# Nanobody variants against thioredoxin

The target was thioredoxin: MALIHATQEDFEKIASTNEVVVVDFWATWCGPCRAFGPIFEQVSAKFEDVPFVKVDIDQSPDLASAAAIKAVPTVMVIKRGDVIYRQAGALLPADLEDLVNQAKAYDPSKDDENNKDDEGDSVSE

The starting nanobody, numbered sequentially along its chain: QLQLVESGGGLVQAGGSMRLSCAASRNIFFGDVGWHRQAPGKQRELVAKIIISGTDYADSVKGRFTISRDNTKNTVYLQMNSLKVEDTAVYYCAASDLPAGRSYWGQGTQVTVSS

Structure prediction before any mutation:
């Protein structure tokens, strides 16, 4: 089953056993979250090899804090344990599908090949 | 923004053990956190990395060093056992932003292994 409701303790297992994880940070009081929830679920059915994880920020405030969540909904993508995308705002179905496909194609191992840190090149906000 | 403070370094005899700590100023559960070291005259190298999906180690330290974390204290540890003279270096804690892009570094802590 691709759609999962998770807490912090679930996340380490999910991330260690799945190459790509897609996360929707949401809250019960959030109107736009109600509109995005069905989209998230609909797209999840197209990617049975990718867990789509919902995190209620009020039930898991430690996860929300760790992800620096300042608005809901926020979509986050984790690949091989690295957060490669985190942006507030709901996505249209086609845009969410595209995001997942791009994440599956992304090769984070290239960053490790050079054994380089980016300590002097923090140019983006 | 993110501040990292290393502690635990010092002088230790070969074959001994030492534990380094890296205290982060905020929750880094989703962050890439690692230890790097730089010996005199050598390039800085990754020693150990911890992320939510697991850990990774340089070949030279596998079986001797263990990285771990305490999420309630925002702290990452490096347990160093069976220390060798070649482990002598300044050890740096590093962590990345979310998503990964900007790196933050501590000031470093000296580890000196005497024979």
């Amino acid at each position: 089953m691709a759609l999962i409701h998770a807490t912090q303790e679930d996340f380490e297992k999910i991330a260690s056993t799945n190459e790509v994880v897609v996360v929707d940070f949401w809250a019960t009081w959030c109107g736009p979250c109600r509109a995005f929830g069905p989209i998230f679920e609909q797209v999840s059915a197209k990617f049975e090899d990718v867990p789509f994880v919902k995190v209620d920020i009020d039930q898991s405030p430690d996860l929300a804090s760790a992800a620096a969540i300042k608005a809901v909904p926020t979509v986050m993508v984790i690949k091989r344990g690295d957060v490669i995308y985190r942006q507030a705002g709901a996505l249209l179905p086609a845009d969410l599908e595209d995001l997942v496909n791009q994440a599956k194609a992304y090769d984070p191992s290239k960053d490790d090949e050079n054994n380089k840190d980016d300590e002097g090149d923090s140019v983006s906000e | 923004q993110l501040q990292l403070v290393e502690s635990g370094g010092g002088l230790v005899q070969a074959g001994g053990s030492m534990r380094l700590s890296c205290a982060a100023s905020r929750n880094i559960f989703f962050g890439d956190v690692g230890w790097h070291r730089q010996a005199p005259g050598k390039q800085r190298e990754l020693v150990a990395k911890i992320i939510i999906s697991g850990t990774d180690y340089a070949d030279s330290v596998k079986g001797r060093f263990t990285i771990s974390r305490d999420n309630t204290k925002n702290t990452v540890y490096l347990q160093m056992n069976s220390l060798k003279v070649e482990d002598t270096a300044v050890y740096y804690c590093a962590a990345s932003d979310l998503p990964a892009g900007r790196s933050y570094w501590g000031q470093g802590t000296q580890v000196t292994v005497s024979s």

All structures and binding outcomes here were predicted in silico, not measured.

1. The first candidate changed phenylalanine 30 to leucine and aspartate 32 to valine in the nanobody's CDR1. Versus the baseline, initially the starting design, it was probably a much weaker binder. Phe30 had filled a hydrophobic pocket formed by target Phe11, Phe25, Leu63, Ala66, Ala67, Met76, Ile78 and Val83, while Asp32 lay near target Asp82. Leucine may have underfilled the pocket, but the candidate could not be placed reliably and neither swap was isolated.

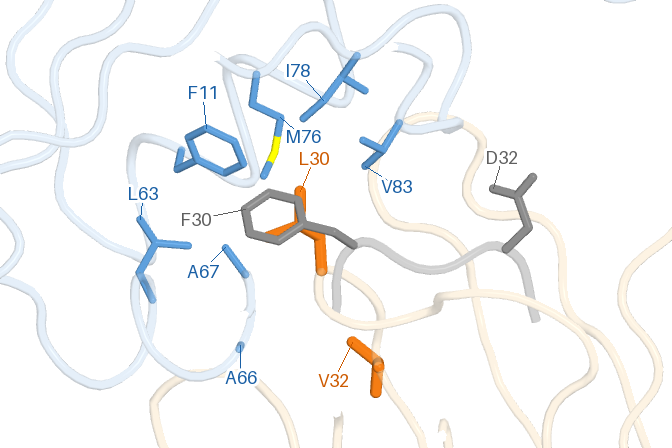
Phenylalanine 30 to leucine and aspartate 32 to valine, old side chains gray and new orange, with target residues including Phe11 and Met76 in blue. Each close-up shows one of several predicted models, with close polar atoms joined by dashes; only those that persist from model to model count as bonds in the text.

2. Swapping leucine 98 to glutamate in CDR3 was expected to make binding much weaker. Leu98 had rested against target Ala67 and Val83. No dependable pose emerged, but these nonpolar side chains would offer a carboxylate nothing in return for the water it shed.

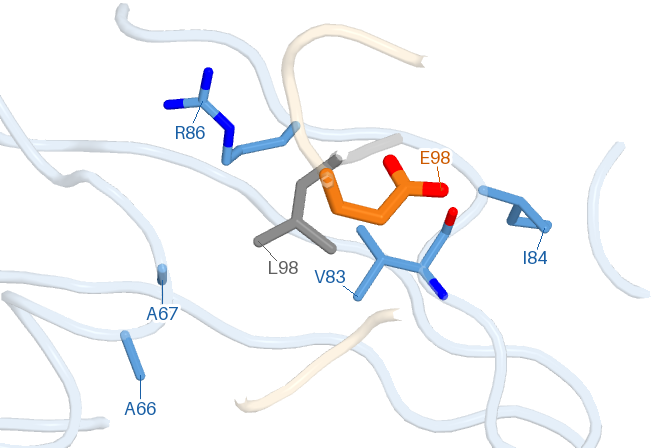
Leucine 98 to glutamate, overlaid on the baseline pose near target Ala67 and Val83.

3. After isoleucine 52 to leucine in CDR2, with proline 99 to isoleucine and serine 103 to threonine in CDR3, the interface was plausibly less stable. Ile52 had touched target Ala15, Ile78 and Gly81, and Pro99 had lain along target Val83, Ile84 and Arg86. Ser103 had no regular partner. Losing proline's rigid ring may have loosened CDR3, though the new geometry was uncertain and any of the swaps could have contributed.

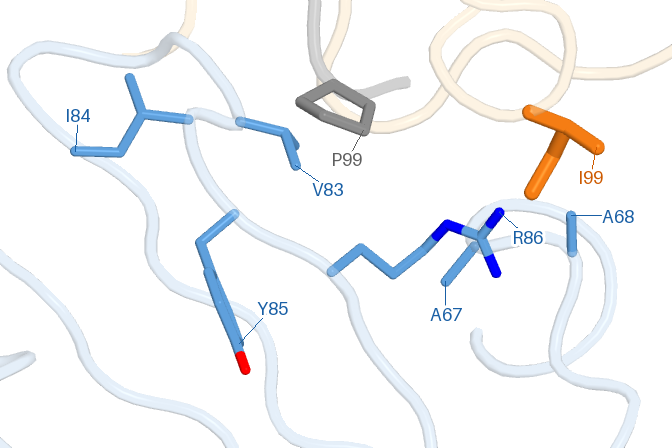
Proline 99 to isoleucine, overlaid on the baseline pose near target Val83, Ile84 and Arg86.

4. This candidate combined phenylalanine 30 to methionine, isoleucine 52 to threonine and serine 53 to isoleucine. In silico, its affinity fell far below the baseline's. It gave up the aromatic ring in the pocket, put a polar group at a nonpolar contact and replaced Ser53, which had hydrogen-bonded to the backbone of target Arg80. Each was a possible cost, and no trustworthy structure distinguished them.

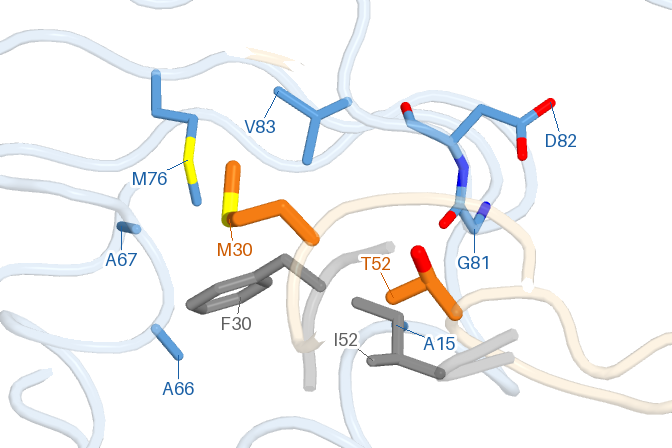
Phenylalanine 30 to methionine and isoleucine 52 to threonine, overlaid on the baseline pose near target Ala15 and Met76.

5. With asparagine 27 to glutamine, phenylalanine 30 to serine and aspartate 32 to asparagine, all in CDR1, the nanobody was probably a far weaker binder than the baseline. Asn27 had leaned on target Ala66. The new contacts were unresolved, but a small, polar serine would presumably leave the Phe30 pocket largely empty.

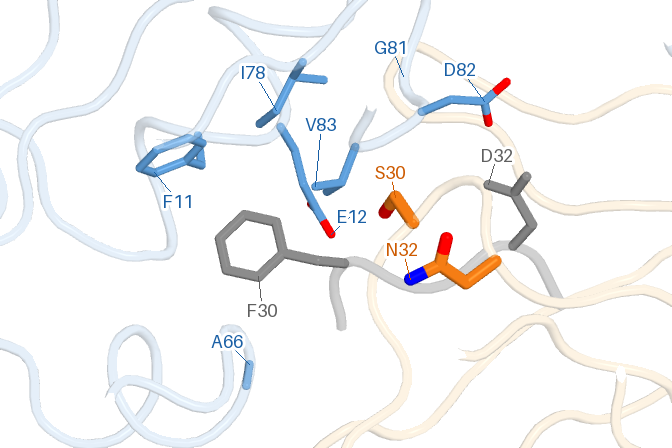
Phenylalanine 30 to serine and aspartate 32 to asparagine, overlaid on the baseline pose near target Phe11 and Asp82.

6. There was reason to expect that phenylalanine 29 to tyrosine in CDR1, with serine 103 to aspartate, made binding much weaker. Phe29 had nestled among target helix residues Gln8, Phe11, Glu12 and Leu63. The candidate, which found no convincing pose, added a hydroxyl at that partly nonpolar site and a negative charge against an acidic target. Either could have been unfavorable.

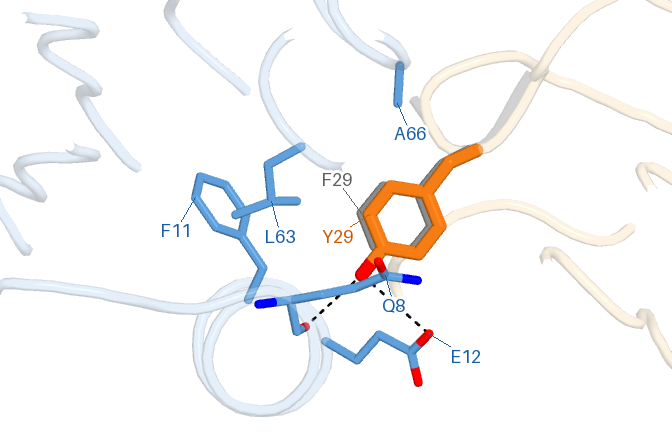
Phenylalanine 29 to tyrosine beside target Gln8, Phe11, Glu12 and Leu63.

7. The interface after swapping leucine 98 to glutamine was plausibly less stable than the baseline's. Its arrangement was uncertain, but the decline was milder than with glutamate. That fitted the idea that target Ala67 and Val83 preferred a hydrocarbon partner and tolerated a neutral amide better than a charge.

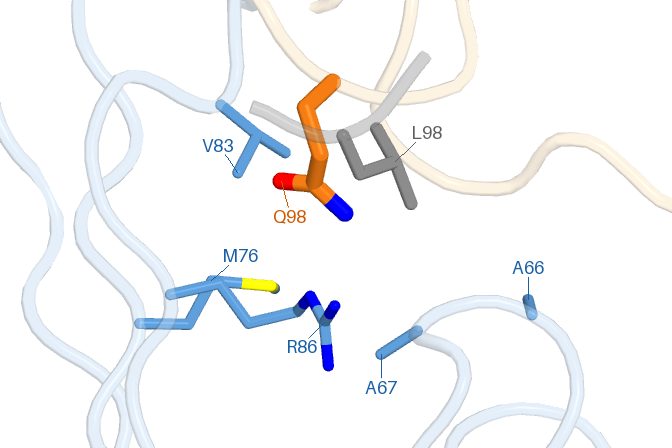
Leucine 98 to glutamine, overlaid on the baseline pose near target Ala67 and Val83.

8. The next swaps were phenylalanine 30 to leucine, isoleucine 52 to phenylalanine and, in CDR3, arginine 102 to serine. Computed affinity declined sharply relative to the baseline. Arg102 had made no lasting contact, whereas Phe30 and Ile52 both met target Ile78. With no reliable complex to inspect, the main clue was that every candidate lacking Phe30 fared poorly, although each also carried other swaps.

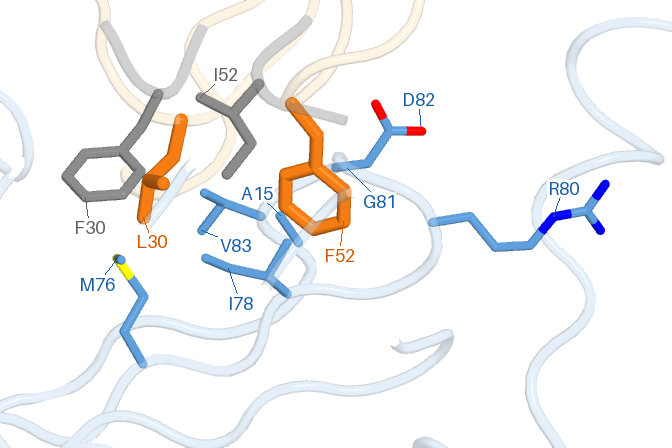
Phenylalanine 30 to leucine and isoleucine 52 to phenylalanine, overlaid on the baseline pose near target Met76 and Ile78.

9. A candidate carrying isoleucine 52 to tyrosine, serine 53 to phenylalanine and glycine 101 to valine was probably a much weaker binder than the baseline. Adjacent aromatic rings may have crowded target Ala15, which both original CDR2 residues had touched. Gly101 had no consistent contact, but valine could have restricted the CDR3 backbone. The pose was too uncertain to check either idea.

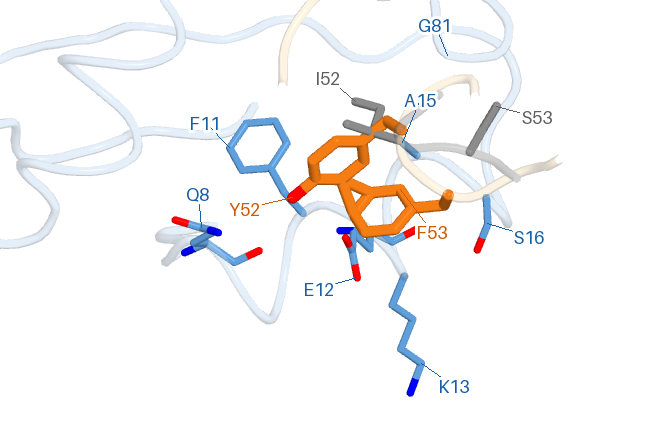
Isoleucine 52 to tyrosine and serine 53 to phenylalanine, overlaid on the baseline pose near target Ala15 and Ser16.

10. On its own, phenylalanine 29 to tyrosine was expected to make binding much weaker. One added hydroxyl was thus enough to unsettle the modelled complex, without the aspartate of candidate 6. The site beside target Phe11 and Leu63 seemed to suit a plain hydrophobic ring.

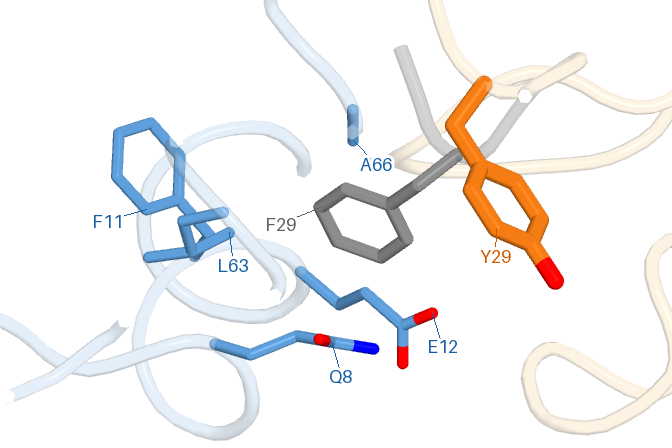
Phenylalanine 29 to tyrosine, overlaid on the baseline pose near target Phe11 and Leu63.

11. After isoleucine 51 to arginine in CDR2 and leucine 98 to glutamate, the interface was plausibly less stable than the baseline's. Ile51 had sat against target Gly81. The decline was smaller than with Glu98 alone, perhaps because arginine was drawn to neighboring target Asp82, but no firm pose supported such a pairing.

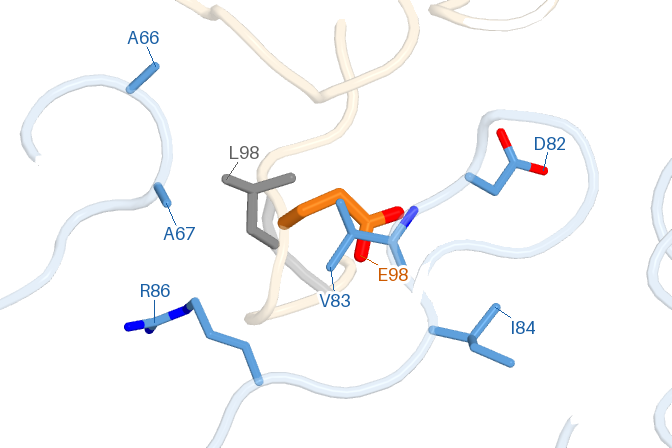
Leucine 98 to glutamate, overlaid on the baseline pose near target Ala67, Asp82 and Val83.

12. With isoleucine 51 to leucine and proline 99 to isoleucine, affinity declined in silico relative to the baseline. Both positions stayed nonpolar, yet the nanobody's placement became doubtful. As in candidate 3, proline may have been needed to shape CDR3 against the target strand carrying Val83, Ile84 and Arg86.

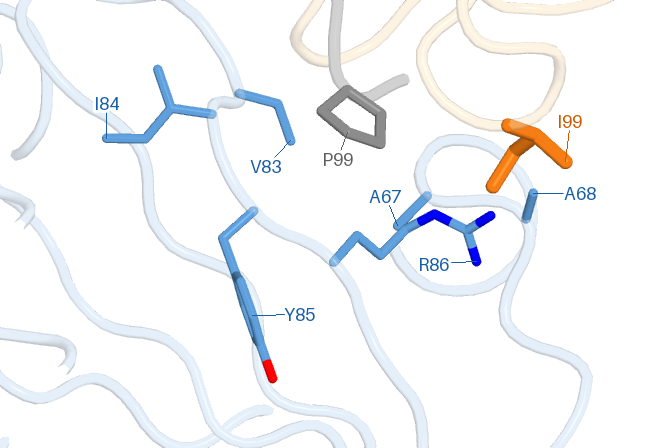
Proline 99 to isoleucine, overlaid on the baseline pose along target Val83 to Arg86.

13. Versus the baseline, the arginine 102 to tyrosine candidate was probably the weaker binder. Contacts did not explain this, since Arg102 had no steady partner and the new complex was poorly defined. Losing a positive charge might have reduced long-range attraction to the acidic target.

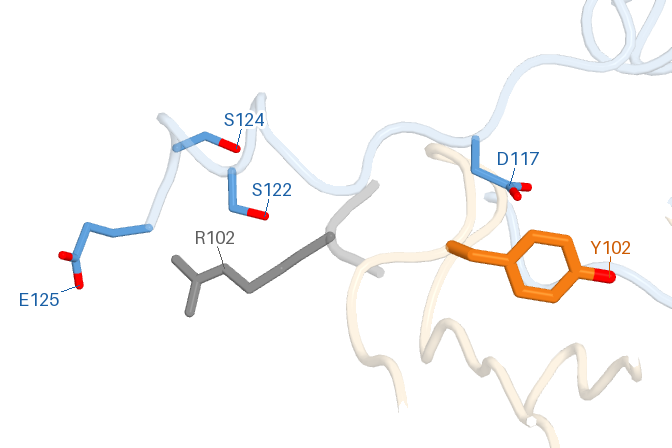
Arginine 102 to tyrosine, overlaid on the baseline pose with target Asp117 and Glu125.

14. There was reason to expect that glycine 31 to asparagine, aspartate 32 to alanine and serine 103 to threonine together made binding stronger. Asp32 had held a negative charge close to target Asp82, whereas the neutral Ala32 only grazed it. Asn31 in CDR1, like the glycine before it, made no persistent contact, and Thr103 just brushed target Asp121. Relief of charge repulsion was a reasonable explanation, though no candidate isolated it. All three swaps were carried forward as the new baseline.

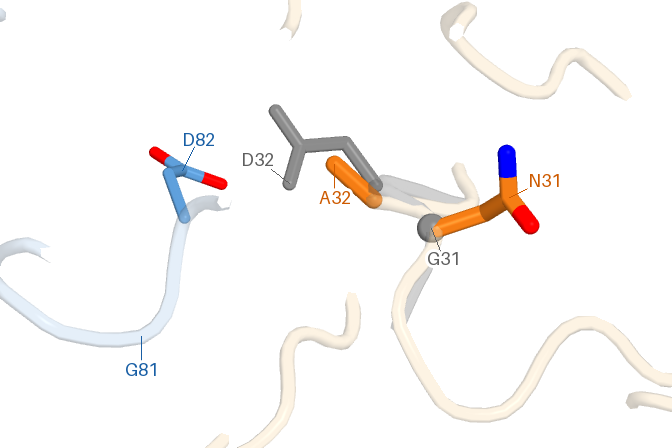
Aspartate 32 to alanine and glycine 31 to asparagine, with target Gly81 and Asp82.

15. After phenylalanine 29 to tryptophan, isoleucine 51 to glutamate and leucine 98 to glutamine, the interface was plausibly far less stable. In the new baseline, Ile51 touched target Gly81 and Asp82, and Leu98 supplemented its packing with a backbone hydrogen bond to target Arg86. The candidate could not be positioned with confidence. Tryptophan may have been too bulky, Glu51 may have repelled target Asp82, and Gln98 had already fared poorly alone.

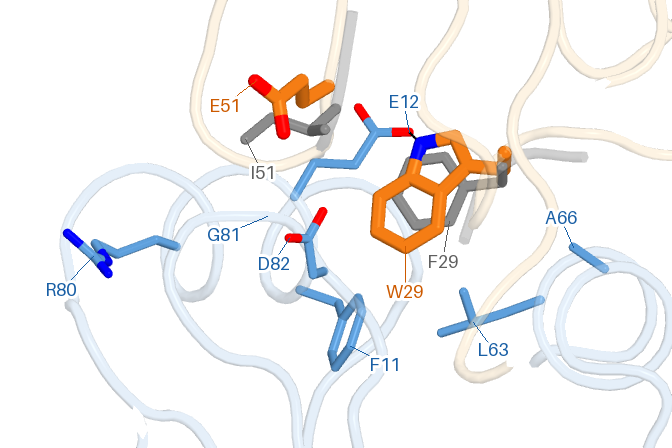
Phenylalanine 29 to tryptophan and isoleucine 51 to glutamate, with target Phe11, Leu63 and Asp82.

16. Phenylalanine 29 to tyrosine was then tried on the updated baseline, and computed affinity declined. Tyr29 lay against target Gln8, Phe11 and Glu12 and hydrogen-bonded to the backbones of Gln8 and Glu12. However, it lost target Leu63, and nanobody Leu98 lost target Ala67. The new hydrogen bonds apparently did not repay the missing hydrophobic packing.

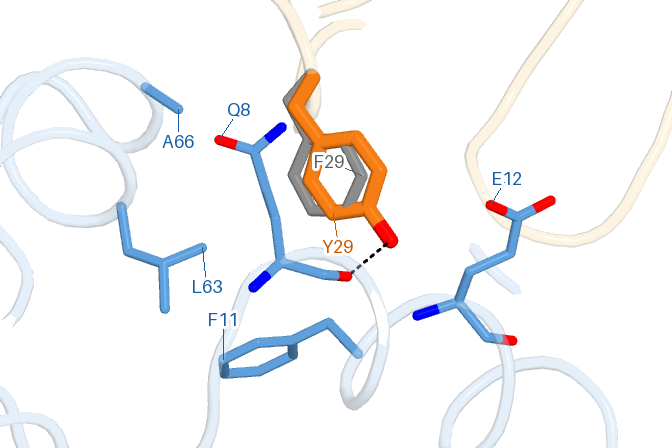
Phenylalanine 29 to tyrosine, with target Gln8, Phe11, Glu12 and Leu63.

17. Versus the baseline, the isoleucine 52 to phenylalanine candidate was probably the stronger binder. The ring kept isoleucine's contacts with target Glu12, Ala15, Ile78 and Gly81 and also reached target Phe11. Nanobody Ser53 moved its hydrogen bond from the target's Arg80 backbone to its Ser16. Nanobody Phe30 lost target Val83, and framework Arg69 lost a salt bridge to target Glu12. Broader nonpolar coverage may have outweighed those losses, and this candidate became the baseline.

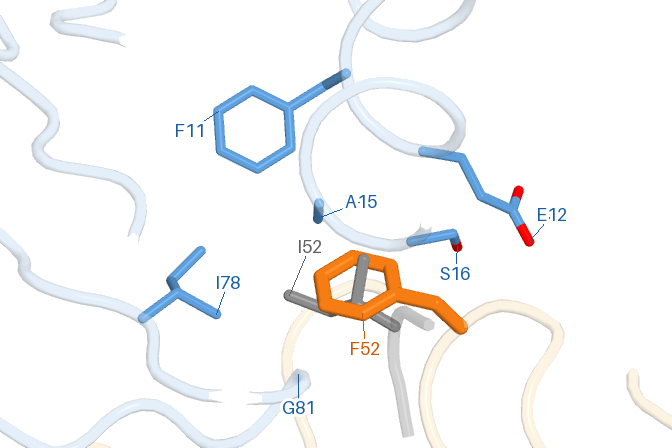
Isoleucine 52 to phenylalanine among target Phe11, Glu12, Ala15 and Ile78.

18. Swapping isoleucine 51 to leucine and leucine 98 to alanine was expected to make binding much weaker. No clear pose remained, but alanine was likely too short to cover target Ala67 and Val83 as Leu98 had. This suggested that size mattered there as well as polarity, although the swap beside target Gly81 and Asp82 could have contributed.

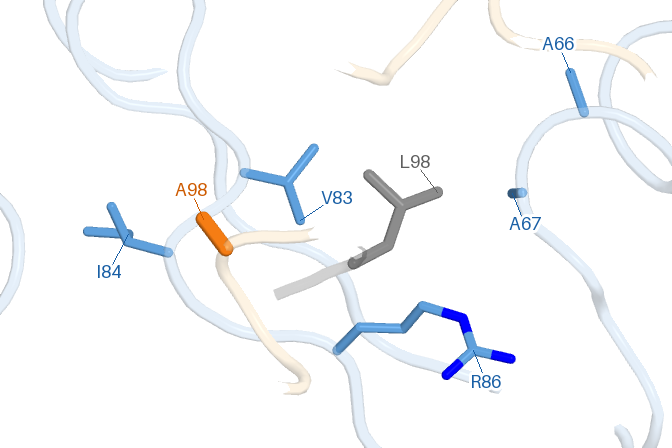
Leucine 98 to alanine, overlaid on the baseline pose near target Ala67 and Val83.

19. After isoleucine 51 to leucine and phenylalanine 52 to leucine, the interface was plausibly more stable than the baseline's. Leu51 kept target Gly81 but left Asp82, while Leu52 kept target Ala15 and Ile78 but left Phe11, Glu12 and Gly81. The pose shifted, and nanobody Ser53 returned its hydrogen bond from target Ser16 to the Arg80 backbone. The reduced packing did not explain the gain, so CDR2 may simply have seated better. Both swaps were kept.

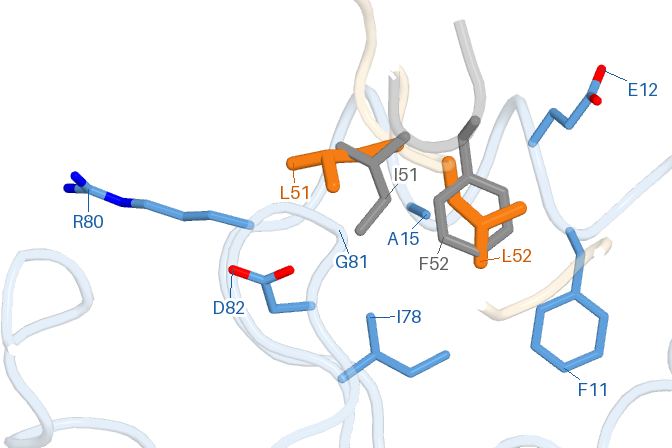
Phenylalanine 52 to leucine and isoleucine 51 to leucine, with target Ala15, Ile78, Arg80 and Gly81.

Candidate 19 was the best overall, with predicted binding far stronger than the starting design's. It carried Asn31, Ala32, Leu51, Leu52 and Thr103.

Its sequence: QLQLVESGGGLVQAGGSMRLSCAASRNIFFNAVGWHRQAPGKQRELVAKILLSGTDYADSVKGRFTISRDNTKNTVYLQMNSLKVEDTAVYYCAASDLPAGRTYWGQGTQVTVSS

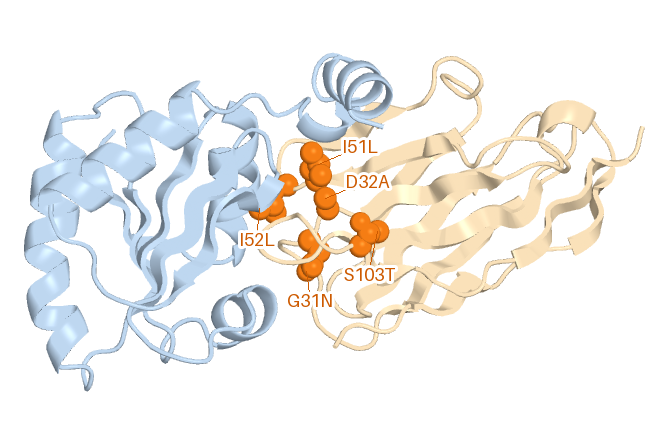
The whole final complex, with the target pale blue, the nanobody pale orange and side chains that differ from the start as orange spheres.

The predictions favored a largely hydrophobic grip on thioredoxin's helices and strands. In CDR1, that meant phenylalanine at 29 against target Phe11 and Leu63, and phenylalanine at 30 in the pocket around target Phe25, Met76 and Ile78. In CDR3, it meant leucine at 98 over target Ala67 and Val83, and proline at 99 along the strand, where the final design's Ala100 also formed a backbone hydrogen bond with target Val83. CDR2 did best with leucines at 51 and 52 and a small hydrogen-bonding serine at 53, while framework Arg69 paired with target Glu12. Both CDR2 leucines had also appeared in poorer candidates, so a combined result did not settle the value of each swap.

The predictions disfavored tyrosine at 29, polar or charged residues at 98 and tyrosine in place of Arg102. On the less direct evidence of combined swaps, they also argued against replacing Phe30 or Pro99, shortening Leu98, adding bulk at 53 or leaving an acidic side chain near target Asp82.